The binder covers a surface of the S23 ribosomal protein from Bacteroidota where a loop near the start of the chain meets several helical segments, including the one at the chain's far end. Leucines and a phenylalanine lie there among charged and polar side chains. The binder is a helical miniprotein of 63 residues.

Target sequence: MGRHRYEDLEVYKKSVDLAVLVSLRTRKYPDFEKFSLVSQTNRAVYSISNNIAEGAGRGGNAEFRNFLHYSLGSLNEVENELLLAQKLGYLEDKEYLDFKDRAEIIKKMLINLIKAL

Starting binder: LAEKLKKAKNLEERVKILKAFKKSQNDDVSESDIKDIVYVIRYFYPDDYDDEERKTMTKAVME

The two are predicted to dock like this:
Amino acid sequence: MGRHRYEDLEVYKKSVDLAVLVSLRTRKYPDFEKFSLVSQTNRAVYSISNNIAEGAGRGGNAEFRNFLHYSLGSLNEVENELLLAQKLGYLEDKEYLDFKDRAEIIKKMLINLIKAL
Amino acid sequence: LAEKLKKAKNLEERVKILKAFKKSQNDDVSESDIKDIVYVIRYFYPDDYDDEERKTMTKAVME
Repeated sequence: MGRHRYEDLEVYKKSVDLAVLVSLRTRKYPDFEKFSLVSQTNRAVYSISNNIAEGAGRGGNAEFRNFLHYSLGSLNEVENELLLAQKLGYLEDKEYLDFKDRAEIIKKMLINLIKAL
Repeated sequence: LAEKLKKAKNLEERVKILKAFKKSQNDDVSESDIKDIVYVIRYFYPDDYDDEERKTMTKAVME
């Protein structure tokens, strides 16, 4: 019984929701971004939940905390890439703000969980 | 925090510990945060409290 069921974590659920919403939206960026901004953004946003899942499979609090820090790093990268998309005109202001609000909620949850561990 | 919660004797002591943590963060800790914290500690430090106790503890901390 030492294995986490990370699927039940609220932070994981929100990270998956963000990843789905962002990746569906990046599909509508210009085709020339497919192997550039689209690929980079999708990789980073998938990494948020992937690192939570990987950390949950590790054997202790310290290792889980390390993977939560990796998730936090990936979240910051996603926020940067969404800002770039907005400035390049691929995202409307309201779409960017919605993604940013969702990301900030996840960020606060990651930070609070890290502090508790 | 995790080590304190593992050593706690009962629900009342665990609630006290979590409230102190919440206060130390200027109450900038949501109910979802408390749920995740309690859930993770359950798996790293073997204990007997179940999902109902976890929900009861979370609610008590937020009240």

All structures and binding effects here are computed, not measured, and may be mistaken. Each step mutates the working design, meaning the best binder so far.

Step 1. Binder A2 makes a backbone-to-backbone hydrogen bond with target A116. What does A2Q do?

Result: Predicted affinity holds steady, so A2 stays. The glutamine keeps that bond and adds others to target N61 and the backbone of L117. The cost of ordering and desolvating a flexible side chain may offset them.

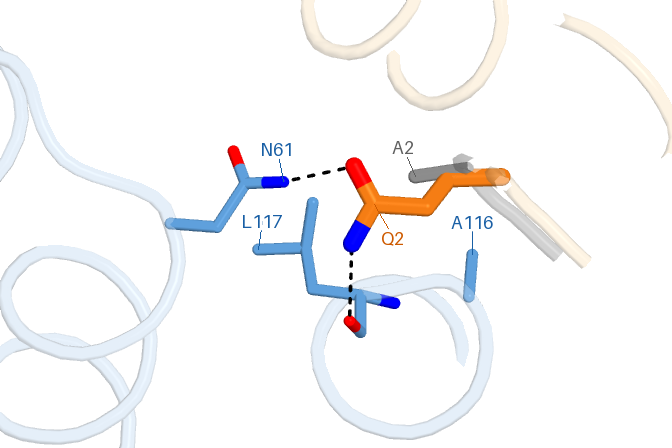
A2Q beside target N61, A116 and L117, with the old side chain gray, the new one orange and target residues blue. Each close-up shows one of several predicted models, with close polar atoms joined by dashes; the text follows the consensus of the predictions, so the two can differ.

Step 2. Binder F44 rests against target G60, N61 and F64. How does F44L fare?

Result: The mutation is computed to be neutral and is not kept. Leucine still meets target G60 and N61 but loses F64, suggesting that the contact between the two rings contributes little.

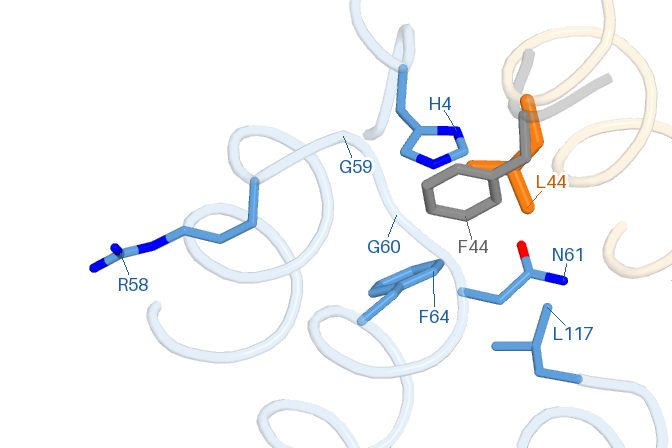
F44L with target residues including G60, N61 and F64.

Step 3. Binder Y45, in a loop, lies against target N61 and hydrogen-bonds to it. What follows from Y45L?

Result: There is no real change in predicted affinity, and Y45 remains. Leucine finds no lasting contact, while binder V40 loses target L117 and binder Y43 loses target H4. These interactions appear dispensable in this design.

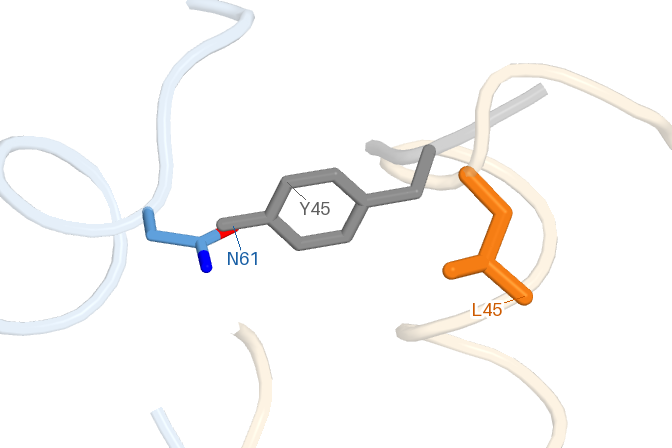
Y45L near target N61.

Step 4. Binder L1 touches target A116, binder S32 touches target E10, and binder F44 sits on target G60, N61 and F64. What is the effect of L1V/S32G/F44M?

Result: Modelled binding is about the same, and the set is dropped. Valine keeps the contact with target A116, glycine only grazes target E10 and M109, and methionine settles on target Y6 and A56. The mutations may each be neutral, or their effects may cancel.

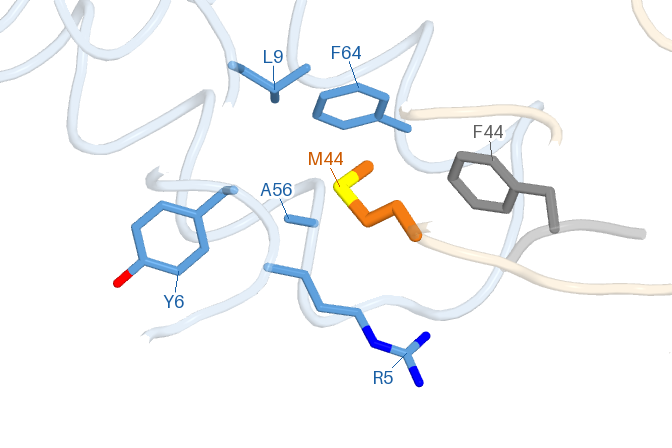
F44M with target residues including Y6, A56 and F64, the old binder overlaid on the new pose.

Step 5. Binder F44 still lies against target G60, N61 and F64. What happens when F44Y adds a hydroxyl to the ring?

Result: Predicted affinity rises, and F44Y enters the working design. The tyrosine hydrogen-bonds to target N61 and the backbone of A116. Other contacts shift too: binder A2 moves its backbone bond from target A116 to K115, and binder D28 and Y39 each lose a hydrogen bond. The hydroxyl probably explains the gain, since phenylalanine, leucine and methionine cannot bridge these polar groups.

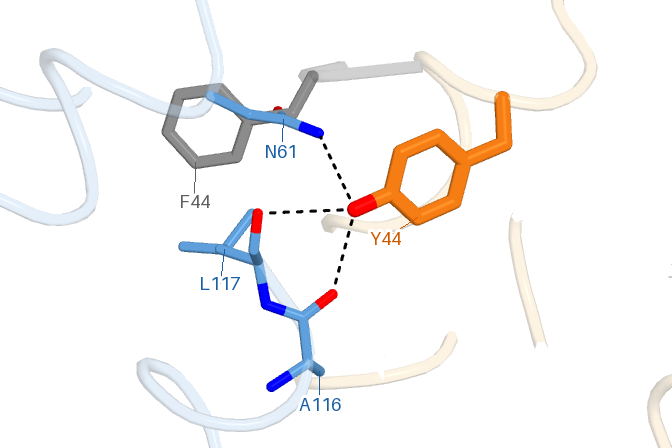
F44Y with target N61, A116 and L117, the old binder overlaid on the new pose.

Step 6. Binder Q25 now just brushes target K115, binder V40 nestles against target F64, L113 and L117, and binder E63 has no regular partner on the target. How does Q25N/V40I/E63A compare?

Result: The combination is computed to be unfavorable and is discarded. Asparagine hydrogen-bonds to target K115, isoleucine trades target L117 for L9, and alanine stays out of contact. Binder L1 and A2 lose their contacts with target K115, although the hydrogen bonds lost in step 5 return. The larger isoleucine may nudge the binder out of position, but no single mutation can be blamed.

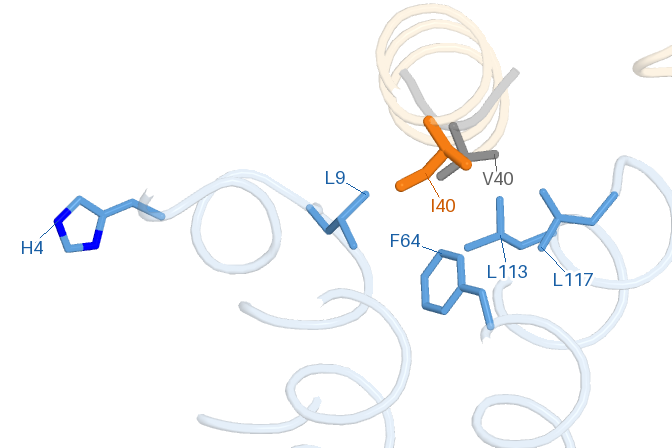
V40I among target H4, L9, F64, L113 and L117.

Step 7. Binder F21, in the second helix, leans on target N112 and K115. What comes of F21Y?

Result: Predicted affinity stays level, so F21 is retained. Tyrosine preserves both contacts and adds a hydrogen bond to target N112, which may merely replace one with water.

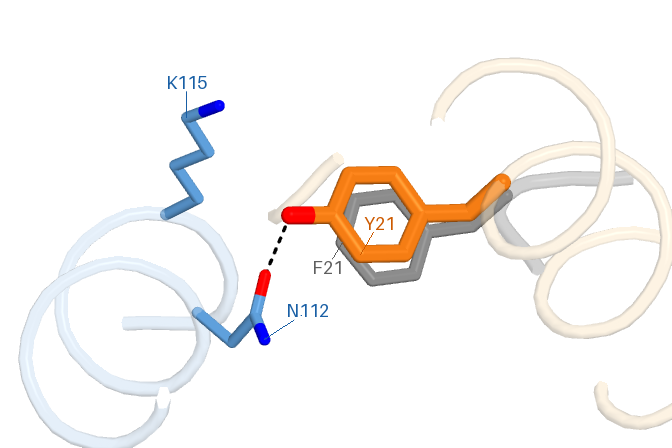
F21Y beside target N112 and K115.

Step 8. Binder D28, in a loop, forms a salt bridge with target K108. What does removing its charge with D28N do?

Result: Computed binding hardly moves, and D28 stays. Asparagine loses the bridge and only skims target K108 and N112. Salt bridges exposed to water are often worth little, which may apply here.

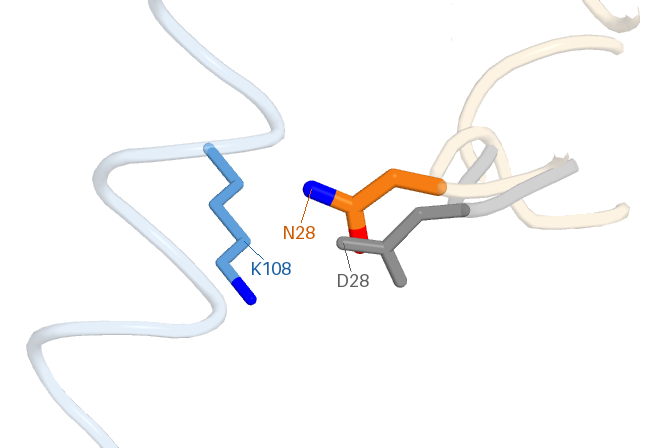
D28N next to target K108.

Step 9. Binder L5, in the first helix, makes only glancing contact with target A116. How does the design respond to L5R?

Result: Predicted affinity falls, and L5 is kept. Arginine gains no stable target contact, binder L1 comes off target K115 and A116, and binder A2 loses its backbone bond to target K115. New contacts from binder F21 and K35 apparently fail to compensate. Leucine may help hold the start of the binder in place.

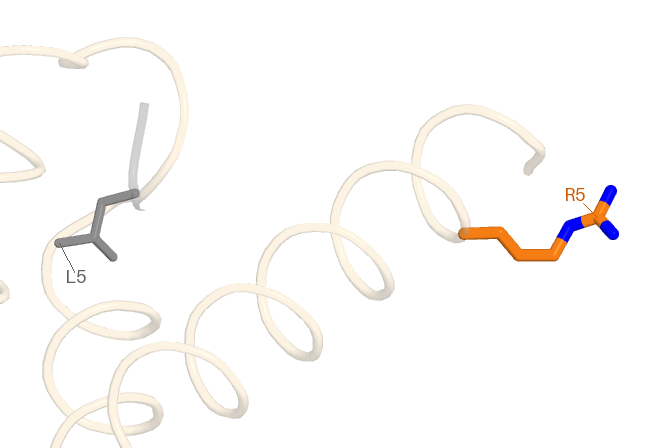
L5R with the old binder overlaid on the new pose and no target residue near enough to draw.

Step 10. Binder D36, in the third helix, contacts target L9, E10 and L113 and hydrogen-bonds to the backbone of E10 and V11. What does D36A do?

Result: The mutation is computed to be strongly unfavorable and is rejected. The binder can no longer be placed reliably on the target. Aspartate probably caps exposed backbone NH groups near the start of a target helix, which a methyl group cannot do.

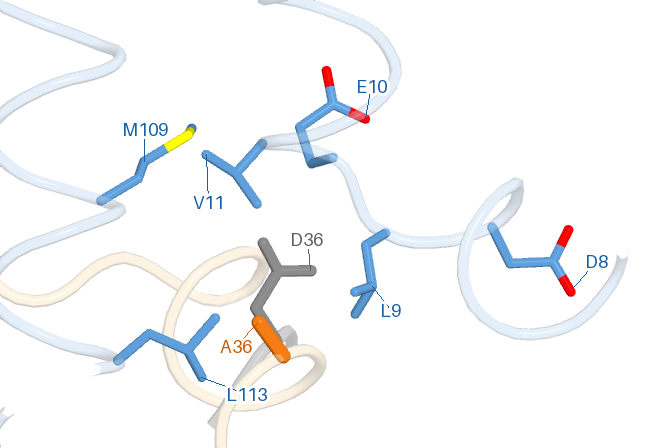
D36A with target residues including L9, E10 and V11.

Step 11. D36W puts a large aromatic ring where the same aspartate meets the backbone of target E10 and V11. What is the outcome?

Result: Predicted affinity falls steeply, so D36 stays. Again no dependable binding arrangement emerges. Added hydrophobic surface seems no substitute for the carboxylate's hydrogen bonds, and the ring may also crowd the site.

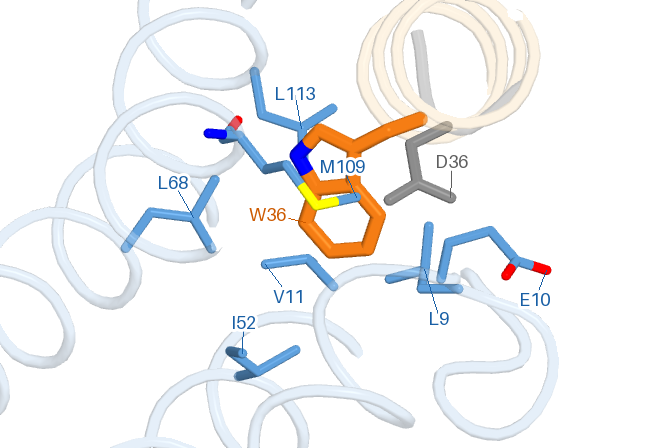
D36W overlaid on the earlier pose, with target residues including L9, E10, V11 and L113.

Step 12. Binder S32 touches target E10. Binder D33 touches target M109 and hydrogen-bonds to N112, while binder Y43 contacts target H4 and N61 and bonds to the backbone of G2. How does S32D/D33S/Y43Q fare?

Result: Predicted affinity rises sharply, and all three mutations join the working design. Binder D32 forms a salt bridge with target K14 and contacts M109 and E10, despite the latter's like charge. Binder S33 keeps the bond to target N112, binder Q43 rests on target H4, and binder I37 gains contacts with target N112 and L113. Moving the negative charge by one position may seat the helix better, but the credit belongs to the set.

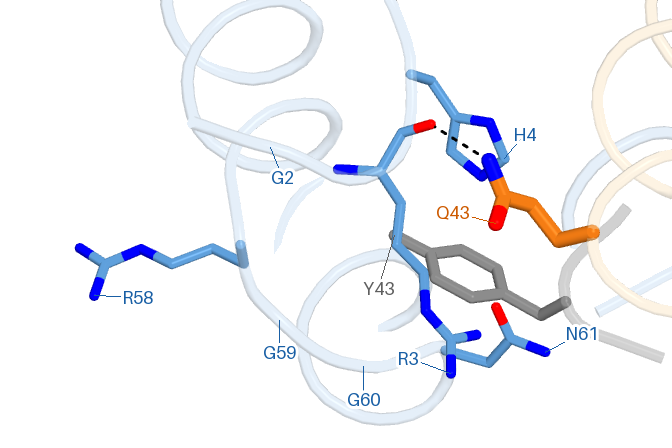
Y43Q with target residues including G2, R3, H4 and N61.

Step 13. Binder K35 forms a salt bridge with target E10, binder D36 bonds to the backbone of target E10 and V11, and binder R42 bonds to target H4 and the backbone of R3. What follows from K35H/D36H/R42H?

Result: A large fall in predicted affinity rules the set out, and the binder's placement becomes uncertain. Given steps 10 and 11, losing D36 could be enough, though the other two mutations may contribute.

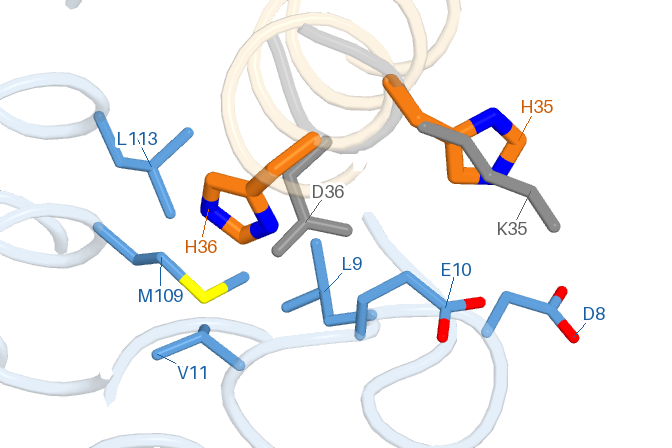
D36H and K35H overlaid on the earlier pose, with target residues including D8, L9, E10 and V11.

Step 14. Binder Y49 lies in a loop and has no persistent contact with the target. What is the effect of Y49M?

Result: The mutation is computed to be favorable and is carried forward. Methionine makes no lasting target contact either, and binder Q25 loses a hydrogen bond to target K115. The contacts do not explain the gain.

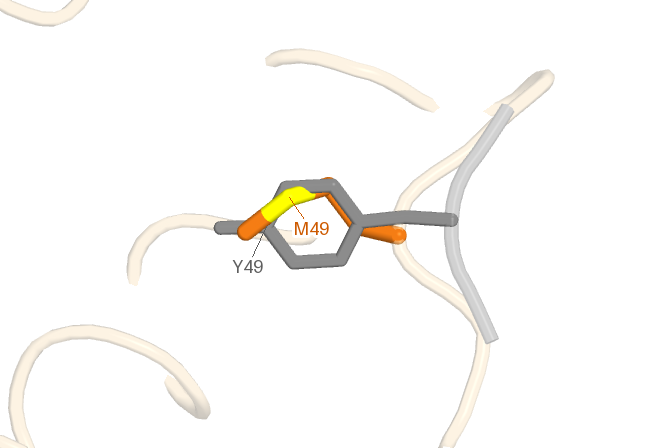
Y49M, with no target residue near enough to draw.

Step 15. Binder D36 lies against target L9 and E10 and bonds to the backbone of E10 and V11. What happens with D36N, which keeps the shape and removes the charge?

Result: Predicted affinity falls a long way, and the working design keeps D36. Yet asparagine retains both hydrogen bonds and adds contacts with target V11 and L113, while binder D32 sits less closely against target K14. The charge itself therefore seems important, probably because it strengthens those bonds and complements the partially positive start of the target helix.

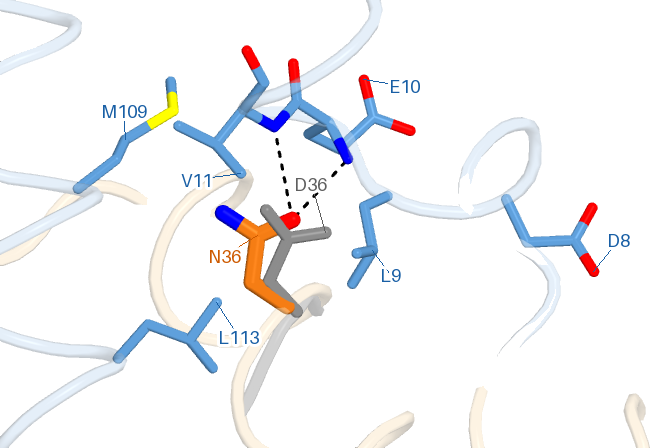
D36N with target residues including L9, E10, V11 and L113.

Step 16. D36I places a branched hydrophobic side chain where the aspartate meets target L9, E10 and V11. How does it compare?

Result: Isoleucine is computed to be highly unfavorable and is not adopted. No trustworthy bound arrangement is found. The side chain likely shields the target's backbone NH groups without offering them a partner.

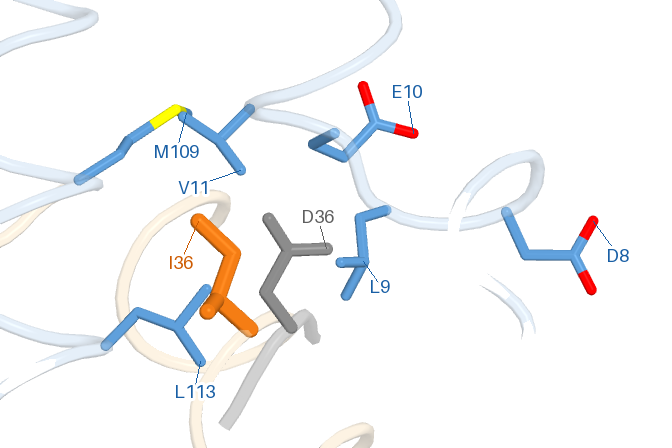
D36I with target residues including L9, E10, V11 and M109.

The best design overall carries S32D/D33S/Y43Q/F44Y/Y49M. Its predicted affinity is far above that of the starting binder, and its interface is modelled with confidence.

Final binder: LAEKLKKAKNLEERVKILKAFKKSQNDDVSEDSIKDIVYVIRQYYPDDMDDEERKTMTKAVME

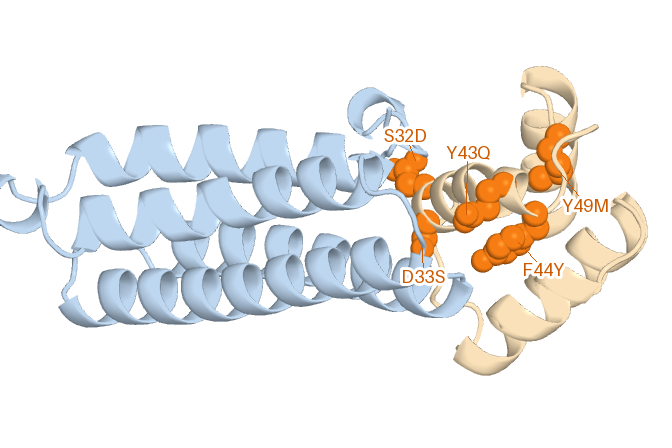
The whole final complex, with the target pale blue, the binder pale orange and side chains that differ from the start as orange spheres.

The predictions favor a binder whose third helix carries the interface, anchored by aspartate at position 36 against the backbone of target E10 and V11. Small, bulky and hydrophobic replacements all cost heavily in computed binding, as does asparagine. Nearby, hydrophobic binder I37 and V40 cover target A116, L113 and L117, while binder Y39 and R42 hold the target's opening loop through backbone hydrogen bonds.

They also favor tyrosine at binder position 44, linking target N61 to the backbone of A116, and, as a group, aspartate at 32 facing target K14, serine at 33 facing target N112 and glutamine at 43 beside target H4. Methionine at binder position 49 is preferred for unclear reasons. Extra hydrogen bonds from binder positions 2 and 21 bring no predicted benefit. The mutations to avoid are L5R, the combination Q25N/V40I/E63A and, above all, those that remove the carboxylate at binder position 36.